Editing a minibinder against a PC4 C-terminal domain-containing protein

The target is Transcriptional coactivator p15 (PC4) C-terminal domain-containing protein.

Target sequence: MGKGDKPEKKFSTGEISATVWNNKVERDGKPMQFRTVSFQKRYKDNDGEWRESKSLKPADLPKAVLVLNKAYEYLVLKKDRQDNDIVIEEEPIE

Starting binder sequence: MSDDELKELLKELIEALKGLIKKLEEEVEKNAGNEDVSEQGEKFIRKGRKFLEKIEKSDKSPEDKIEFLSPAISIFSIALDLFKNS

The two are predicted to dock like this:
């Protein structure tokens, strides 16, 4: 469940990205939303086609953790701002 | 959906996230030689533990808590997979 109706937010550094998806479904005739996160390493080859890499280099790991932390902060802060009852105090990671 | 069914689902999701955080802690320790990865991973783990504490102590409805847990589980599952494959 990584791909939804449309991407809501994408955090990228180089070829590494984390995408927040806002999935809209119907349950019992009522619309509802839930968010999922996907992670990808993608690049555009010389022919202009997108390709996905299955392997990470050692230099990719800090970048992968960075984009996941950014996605986490986005989801938590946005939820906390909208809801106010569950506040997770976040320090800047950068 | 009944309150009892929501509470049971909430407990299952909390236990799942706890398990993911524990496994991630183990994988981050295996990568102690990579300071950038270890430092970011440890901060990530601390955020997860704080998040769980707030969820368990909060008087929010089970449905609201589940809504916060879903993306958190997604993120920690991805993080664990990345550390295992590094």
């Amino acid at each position: 469940m990584g791909k939804g109706d449309k991407p809501e937010k994408k955090f990228s550094t180089g070829e590494i990205s984390a995408t927040v998806w806002n999935n809209k479904v119907e349950r019992d005739g009522k619309p509802m939303q839930f968010r999922t996160v996907s992670f990808q390493k993608r690049y555009k080859d010389n022919d202009g086609e997108w390709r996905e890499s299955k392997s990470l280099k050692p230099a990719d790991l800090p970048k992968a953790v960075l984009v996941l932390n950014k996605a986490y902060e986005y989801l938590v802060l946005k939820k906390d701002r909208q809801d106010n009852d569950i506040v997770i105090e976040e320090e800047p990671i950068e | 959906m009944s309150d009892d069914e929501l509470k049971e689902l909430l407990k299952e999701l909390i236990e799942a996230l706890k398990g993911l955080i524990k496994k991630l802690e183990e994988e981050v320790e295996k990568n102690a030689g990579n300071e950038d990865v270890s430092e970011q991973g440890e901060k990530f783990i601390r955020k997860g533990r704080k998040f769980l504490e707030k969820i368990e102590k909060s008087d929010k409805s089970p449905e609201d808590k589940i809504e916060f847990l879903s993306p958190a589980i997604s993120i920690f599952s991805i993080a664990l997979d990345l550390f295992k494959n590094s």

Every structure and outcome here comes from computational prediction, and none from an experiment.

1. Q: Judge the I75→D variant: does predicted binding to the target drop? A: Yes, it drops. The edit replaces a hydrophobic side chain in the binder's helix 3 with a short, charged one. Neither design can be placed reliably on the target, so contacts cannot explain the loss. The starting binder remains the best design so far.

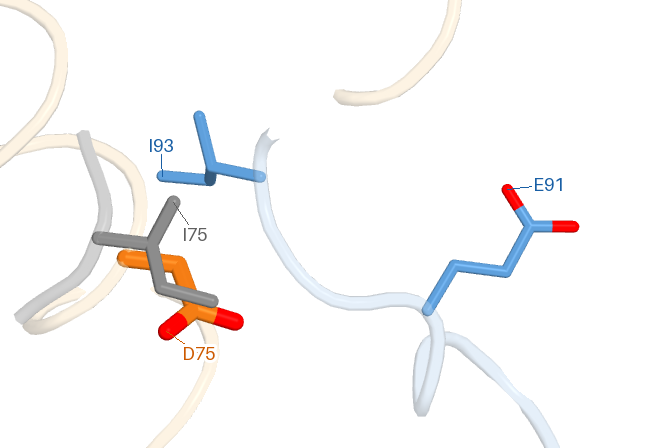
I75→D is shown with the old binder laid onto the new pose, the old side chain gray, the new one orange, and target E91 and I93 blue. In every panel, a dashed line is a polar contact in that particular model; a bond that most other predictions lack is treated as absent in the text.

2. Q: Can you tell me how predicted binding shifts, if at all, with E63→M/S70→I? A: It shifts downward. Both edits turn polar residues of helix 3 hydrophobic. The binder's placement stays uncertain, and because the edits arrive together, neither can be blamed alone. Both are dropped.

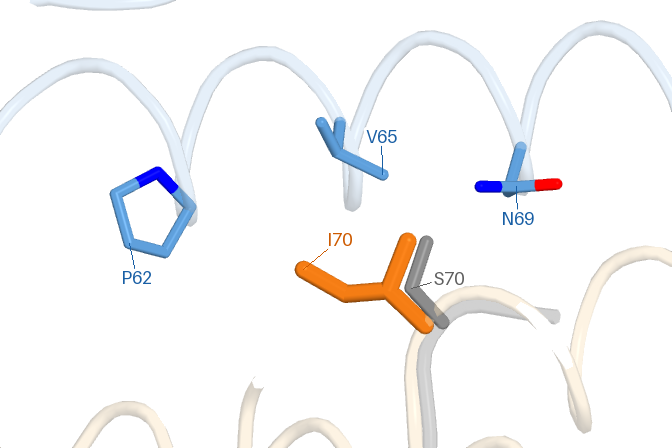
S70→I is shown with target P62, V65 and N69, the old binder laid onto the new pose.

3. Q: Is the I78→V variant predicted to be a weaker or stronger partner for the target? A: Apparently neither. Valine keeps this helix 3 position branched and hydrophobic while removing one carbon. So mild a change may explain the similar result, though there is no dependable pose to check. I78 stays.

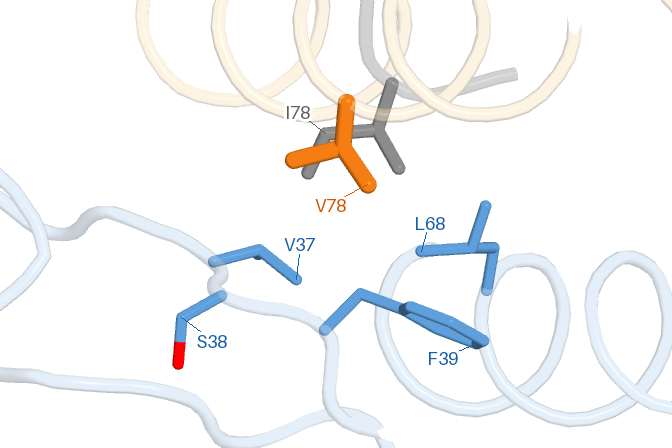
I78→V is shown with target V37, S38, F39 and L68.

4. Q: Does the E67→M variant outperform the best design so far at modelled binding? A: No, it underperforms. Helix 3 gives up a negative charge for a flexible, nonpolar side chain. With the pose unresolved before and after, no particular contact accounts for the decline. E67 is retained.

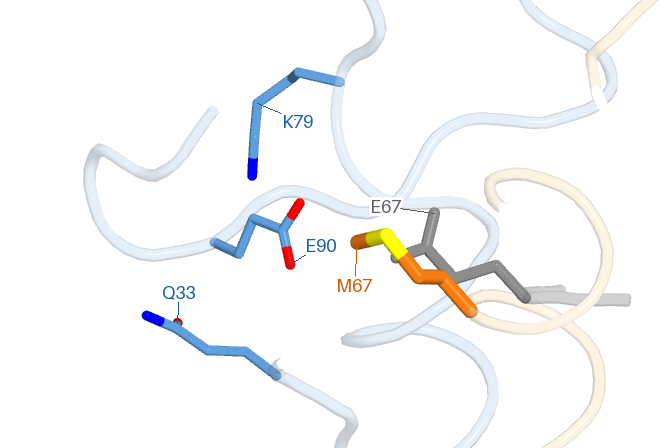
E67→M is shown with target Q33, K79 and E90.

5. Q: Would swapping the best design so far for the K54→Y/F83→Y variant improve predicted binding? A: No, it's a lateral change. Tyrosine replaces a charged residue in helix 2 and adds a hydroxyl to a ring in helix 3. No reliable pose emerges, and we cannot tell whether the edits are each neutral or cancel out. Neither is kept.

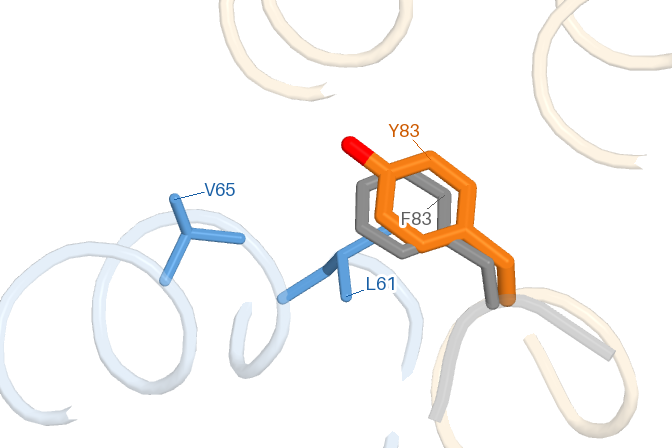
F83→Y is shown with target L61 and V65.

6. Q: Could you tell me whether K60→V/S74→L improves this binder's predicted affinity? A: No, predicted affinity drops. A loop lysine and a helix 3 serine both become hydrophobic, yet the binder still finds no clear seat on the target. The cause is unresolved, and the starting design stands.

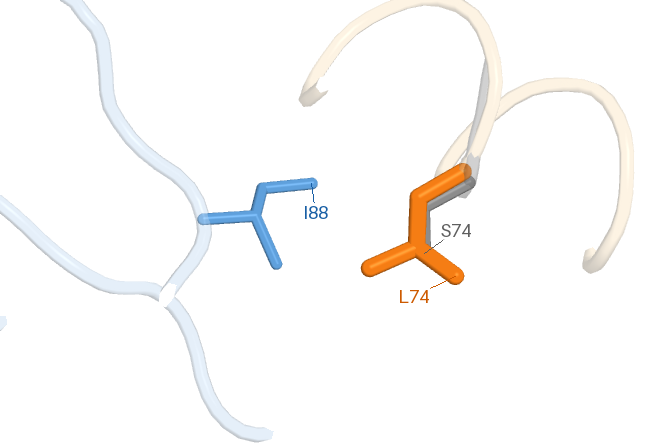
S74→L is shown with target I88, the old binder laid onto the new pose.

7. Q: Judge the P71→D variant: does computed binding drop? A: Yes, it drops. Removing a proline might seem kind to helix 3, but the edit also exchanges a nonpolar ring for a negative charge. Without a trustworthy pose, effects on shape and on contacts cannot be separated. P71 stays.

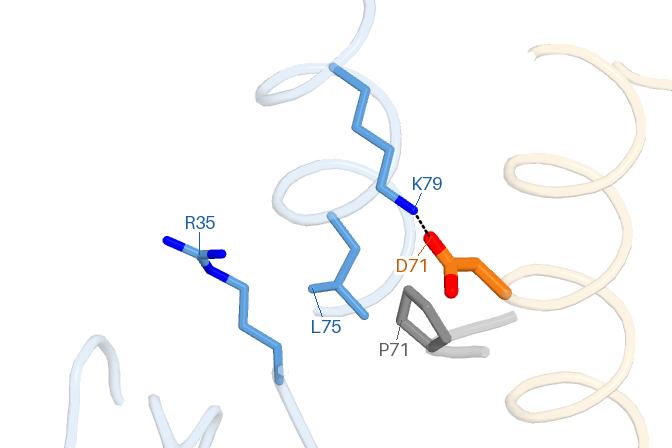
P71→D is shown with target R35, L75 and K79.

8. Q: How does predicted binding shift, if at all, with S74→T? A: It shifts downward. Threonine keeps the hydroxyl but adds a methyl group near the backbone of helix 3. Perhaps the position prefers a small residue, which would also fit the paired variant containing leucine here, but the poses are too uncertain to say. S74 stays.

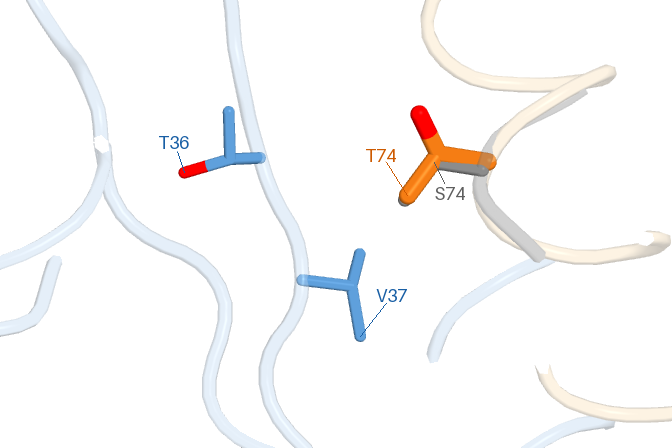
S74→T is shown with target T36 and V37.

9. Q: Is the F44→V/K47→M variant a weaker or stronger partner in the predictions? A: Far stronger, it appears, and the binder now has a well-defined pose. Both edits lie in helix 2. Binder V44 rests against target V65, while binder M47 lies against target N69 and Y72. A smaller hydrophobe at 44 and an uncharged chain at 47 plausibly let helix 2 settle along the target's helix, although this variant cannot divide the credit. It becomes the best design so far.

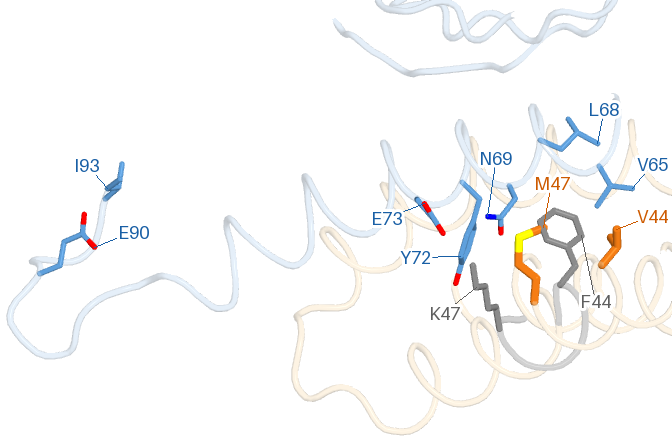
F44→V/K47→M is shown with target residues including V65, L68, N69 and Y72.

10. Q: Does the I78→D variant outperform the best design so far at predicted binding? A: No, it underperforms badly. From helix 3, binder I78 nestles among target V37, S38, F39 and L68, where a strand meets the helix. With aspartate, the defined pose is lost. Burying a charge in this largely hydrophobic patch is probably costly, which fits the earlier tolerance of valine. I78 stays.

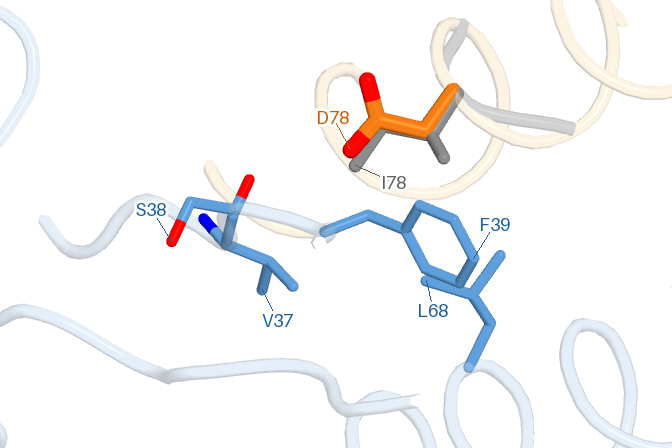
I78→D is shown with target V37, S38, F39 and L68.

11. Q: Would swapping the best design so far for the M47→R variant improve modelled binding? A: No, it's a setback. Arginine keeps helix 2 in touch with target Y72 and forms a salt bridge with target E73, but gives up methionine's contact with target N69. Elsewhere, binder F68 loses target K79, and binder L82 loses target A64. The new charge pair apparently fails to repay the lost packing, so M47 stays.

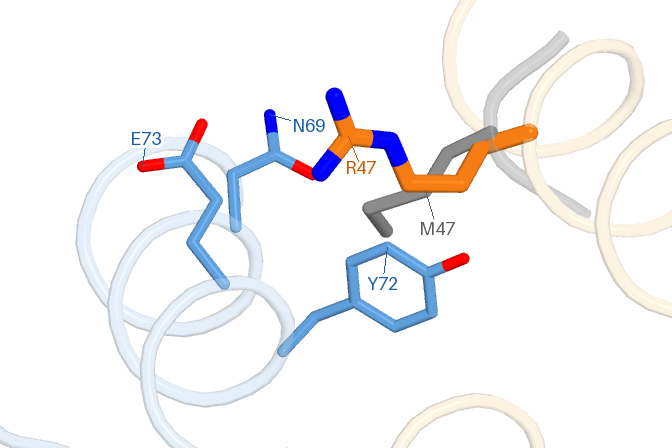
M47→R is shown with target N69, Y72 and E73.

12. Q: Could you tell me whether M47→D improves predicted affinity for the target? A: No, predicted affinity drops sharply. Methionine's contacts with target N69 and Y72 give way to an uncertain pose. Aspartate is short, charged and a poor helix former, so it is probably ill suited to covering a tyrosine ring. Both signs of charge have now fared worse than methionine, which is retained.

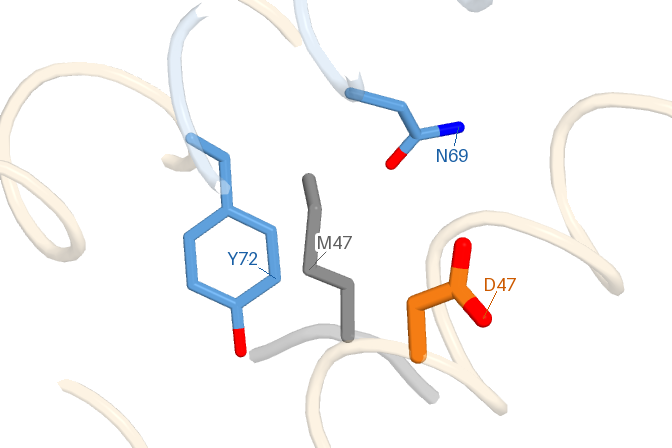
M47→D is shown with target N69 and Y72.

13. Q: Judge the E67→L variant: does predicted binding drop? A: Yes, it drops steeply. Binder E67, in helix 3, forms a salt bridge with target K79. Leucine cannot make that pairing, and the binder no longer docks convincingly. Since methionine also lost ground here, the position seems to prefer a polar side chain. E67 stays.

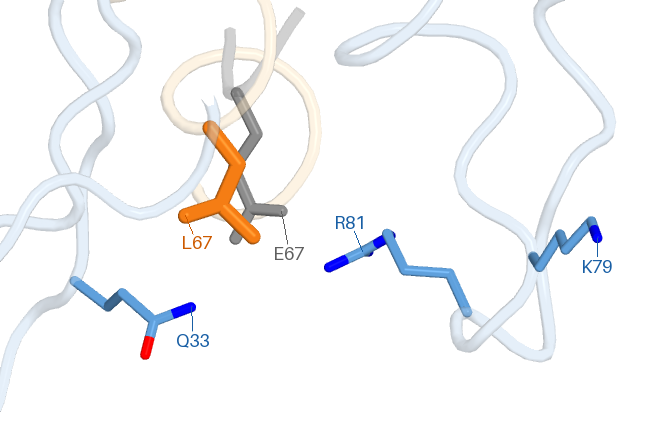
E67→L is shown with target Q33, K79 and R81.

14. Q: Can you tell me how computed binding shifts, if at all, with S86→Q? A: It shifts upward. The serine at the binder's C-terminal tip has no consistent target contact, whereas glutamine leans on target L61. Its extra length probably supplies the reach. The gain comes even though binder L82 loses contact with target L56, and Q86 joins the best design so far.

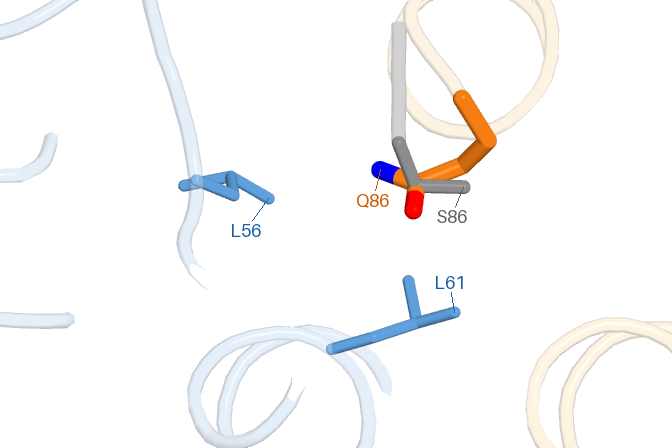
S86→Q is shown with target L56 and L61.

15. Q: Is the F68→L variant expected to be a weaker or stronger partner? A: Stronger, it appears. In helix 3, binder F68 sits against target V76, while its leucine replacement only grazes target L75. Farther along, binder L82 regains target L56. The local contacts alone do not explain the gain, but removing a bulky ring may let the whole helix sit better. The edit is carried forward.

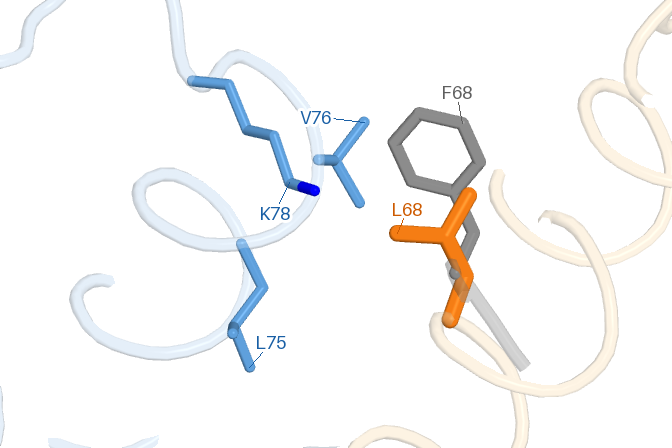
F68→L is shown with target L75, V76 and K78.

16. Q: Does the M47→I/Q86→A variant outperform the best design so far at modelled binding? A: No, it underperforms by a wide margin. In helix 2, isoleucine holds target Y72 but loses target N69, while the terminal alanine still meets target L61. Binder L82 loses target A64, binder F83 loses target V65, and binder E5 comes near the like-charged target D28. These scattered changes suggest a shift in how the binder sits, which cannot be assigned to either edit alone. Both are discarded.

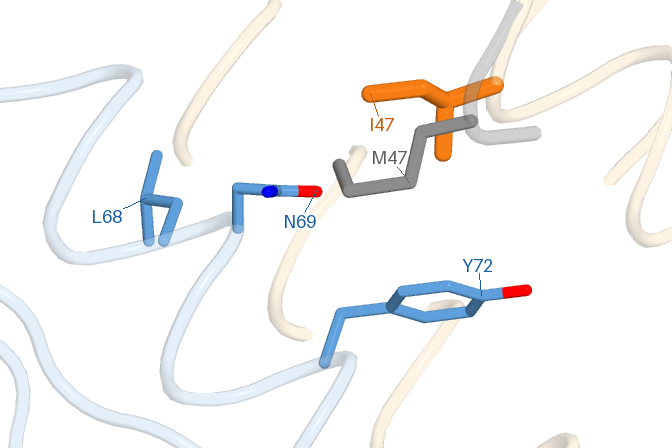
M47→I is shown with target L68, N69 and Y72.

17. Q: Would swapping the best design so far for the A72→V variant improve predicted binding? A: Yes, it's an improvement. Binder A72, in helix 3, makes no lasting contact, but valine reaches target Y72. Its two extra carbons likely fill space beside the aromatic ring, extending the hydrophobic cover that binder M47 already gives. V72 enters the best design so far.

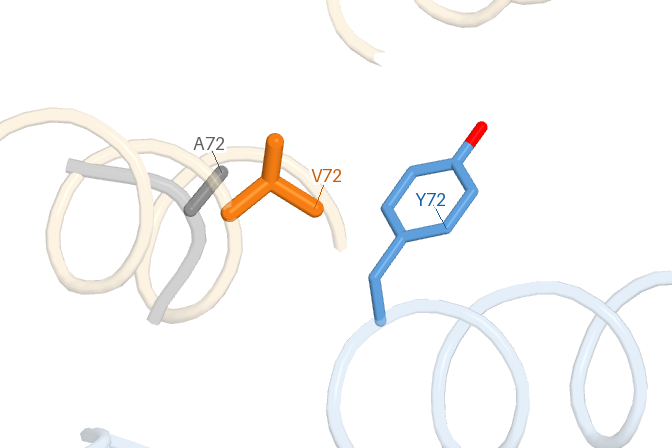
Binder A72→V is shown with target Y72.

18. Q: Could you tell me whether E67→Q improves this binder's predicted affinity? A: No, predicted affinity is about steady. In the best design so far, binder E67 merely brushes target Q33. Glutamine forms a hydrogen bond to that residue's backbone, while binder M1 loses its contact with target R27. Set beside methionine and leucine, this suggests that polarity matters more than charge here, although those edits were made in earlier designs. E67 stays.

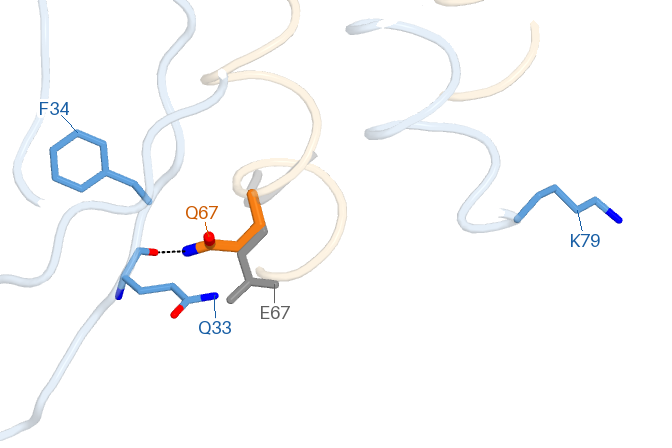
E67→Q is shown with target Q33, F34 and K79.

The best design overall comes from variant 17 and carries F44→V/K47→M/F68→L/A72→V/S86→Q. Its predicted binding is far better than the starting binder's, and its interface is modelled with confidence.

Final binder sequence: MSDDELKELLKELIEALKGLIKKLEEEVEKNAGNEDVSEQGEKVIRMGRKFLEKIEKSDKSPEDKIELLSPVISIFSIALDLFKNQ

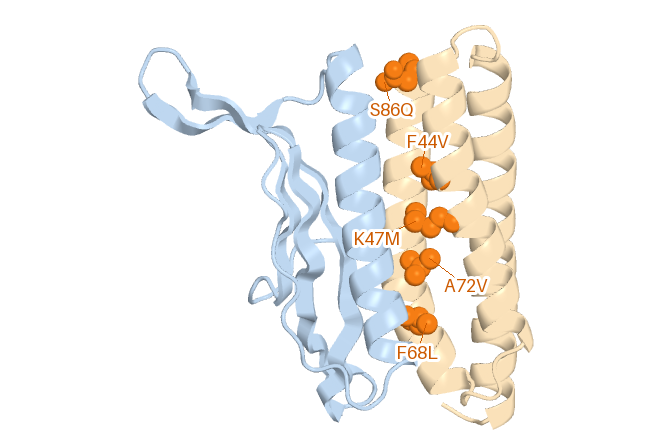
The whole final complex is shown with the target pale blue, the binder pale orange, and side chains that differ from the start as orange spheres.

What does this target want from a binder? The predictions favor two helices presenting a mostly hydrophobic face to the target's helical stretch from L61 to V76 and the neighboring strand. On binder helix 2, they favor V44 against target V65 together with a long, flexible, uncharged M47 against target N69 and Y72. Binder V37 and Q40 meet target L61 at one end, and binder F51 and K54 meet target V76 at the other.

On helix 3, the predictions favor hydrophobic side chains at I75, I78 and L82, which bridge the target's strand and helix, with F83 against target L61 and V65. Binder S70 hydrogen bonds to the backbone of target R35, while binder P71 and the small S74 lie along the same strand. Size is best tuned by position: leucine is favored over phenylalanine at binder 68, valine over alanine at 72, and glutamine over serine at the terminal position 86. Position 67 does best with polar glutamate or glutamine.

The predictions argue against aspartate at binder 47, 71, 75 or 78, arginine at 47, threonine at 74, and hydrophobic replacements at 67, though the evidence at 71, 74 and 75 comes from designs with uncertain poses. They also favor judging an edit across the whole interface, since a new salt bridge or hydrogen bond can bring no gain when packing is lost elsewhere.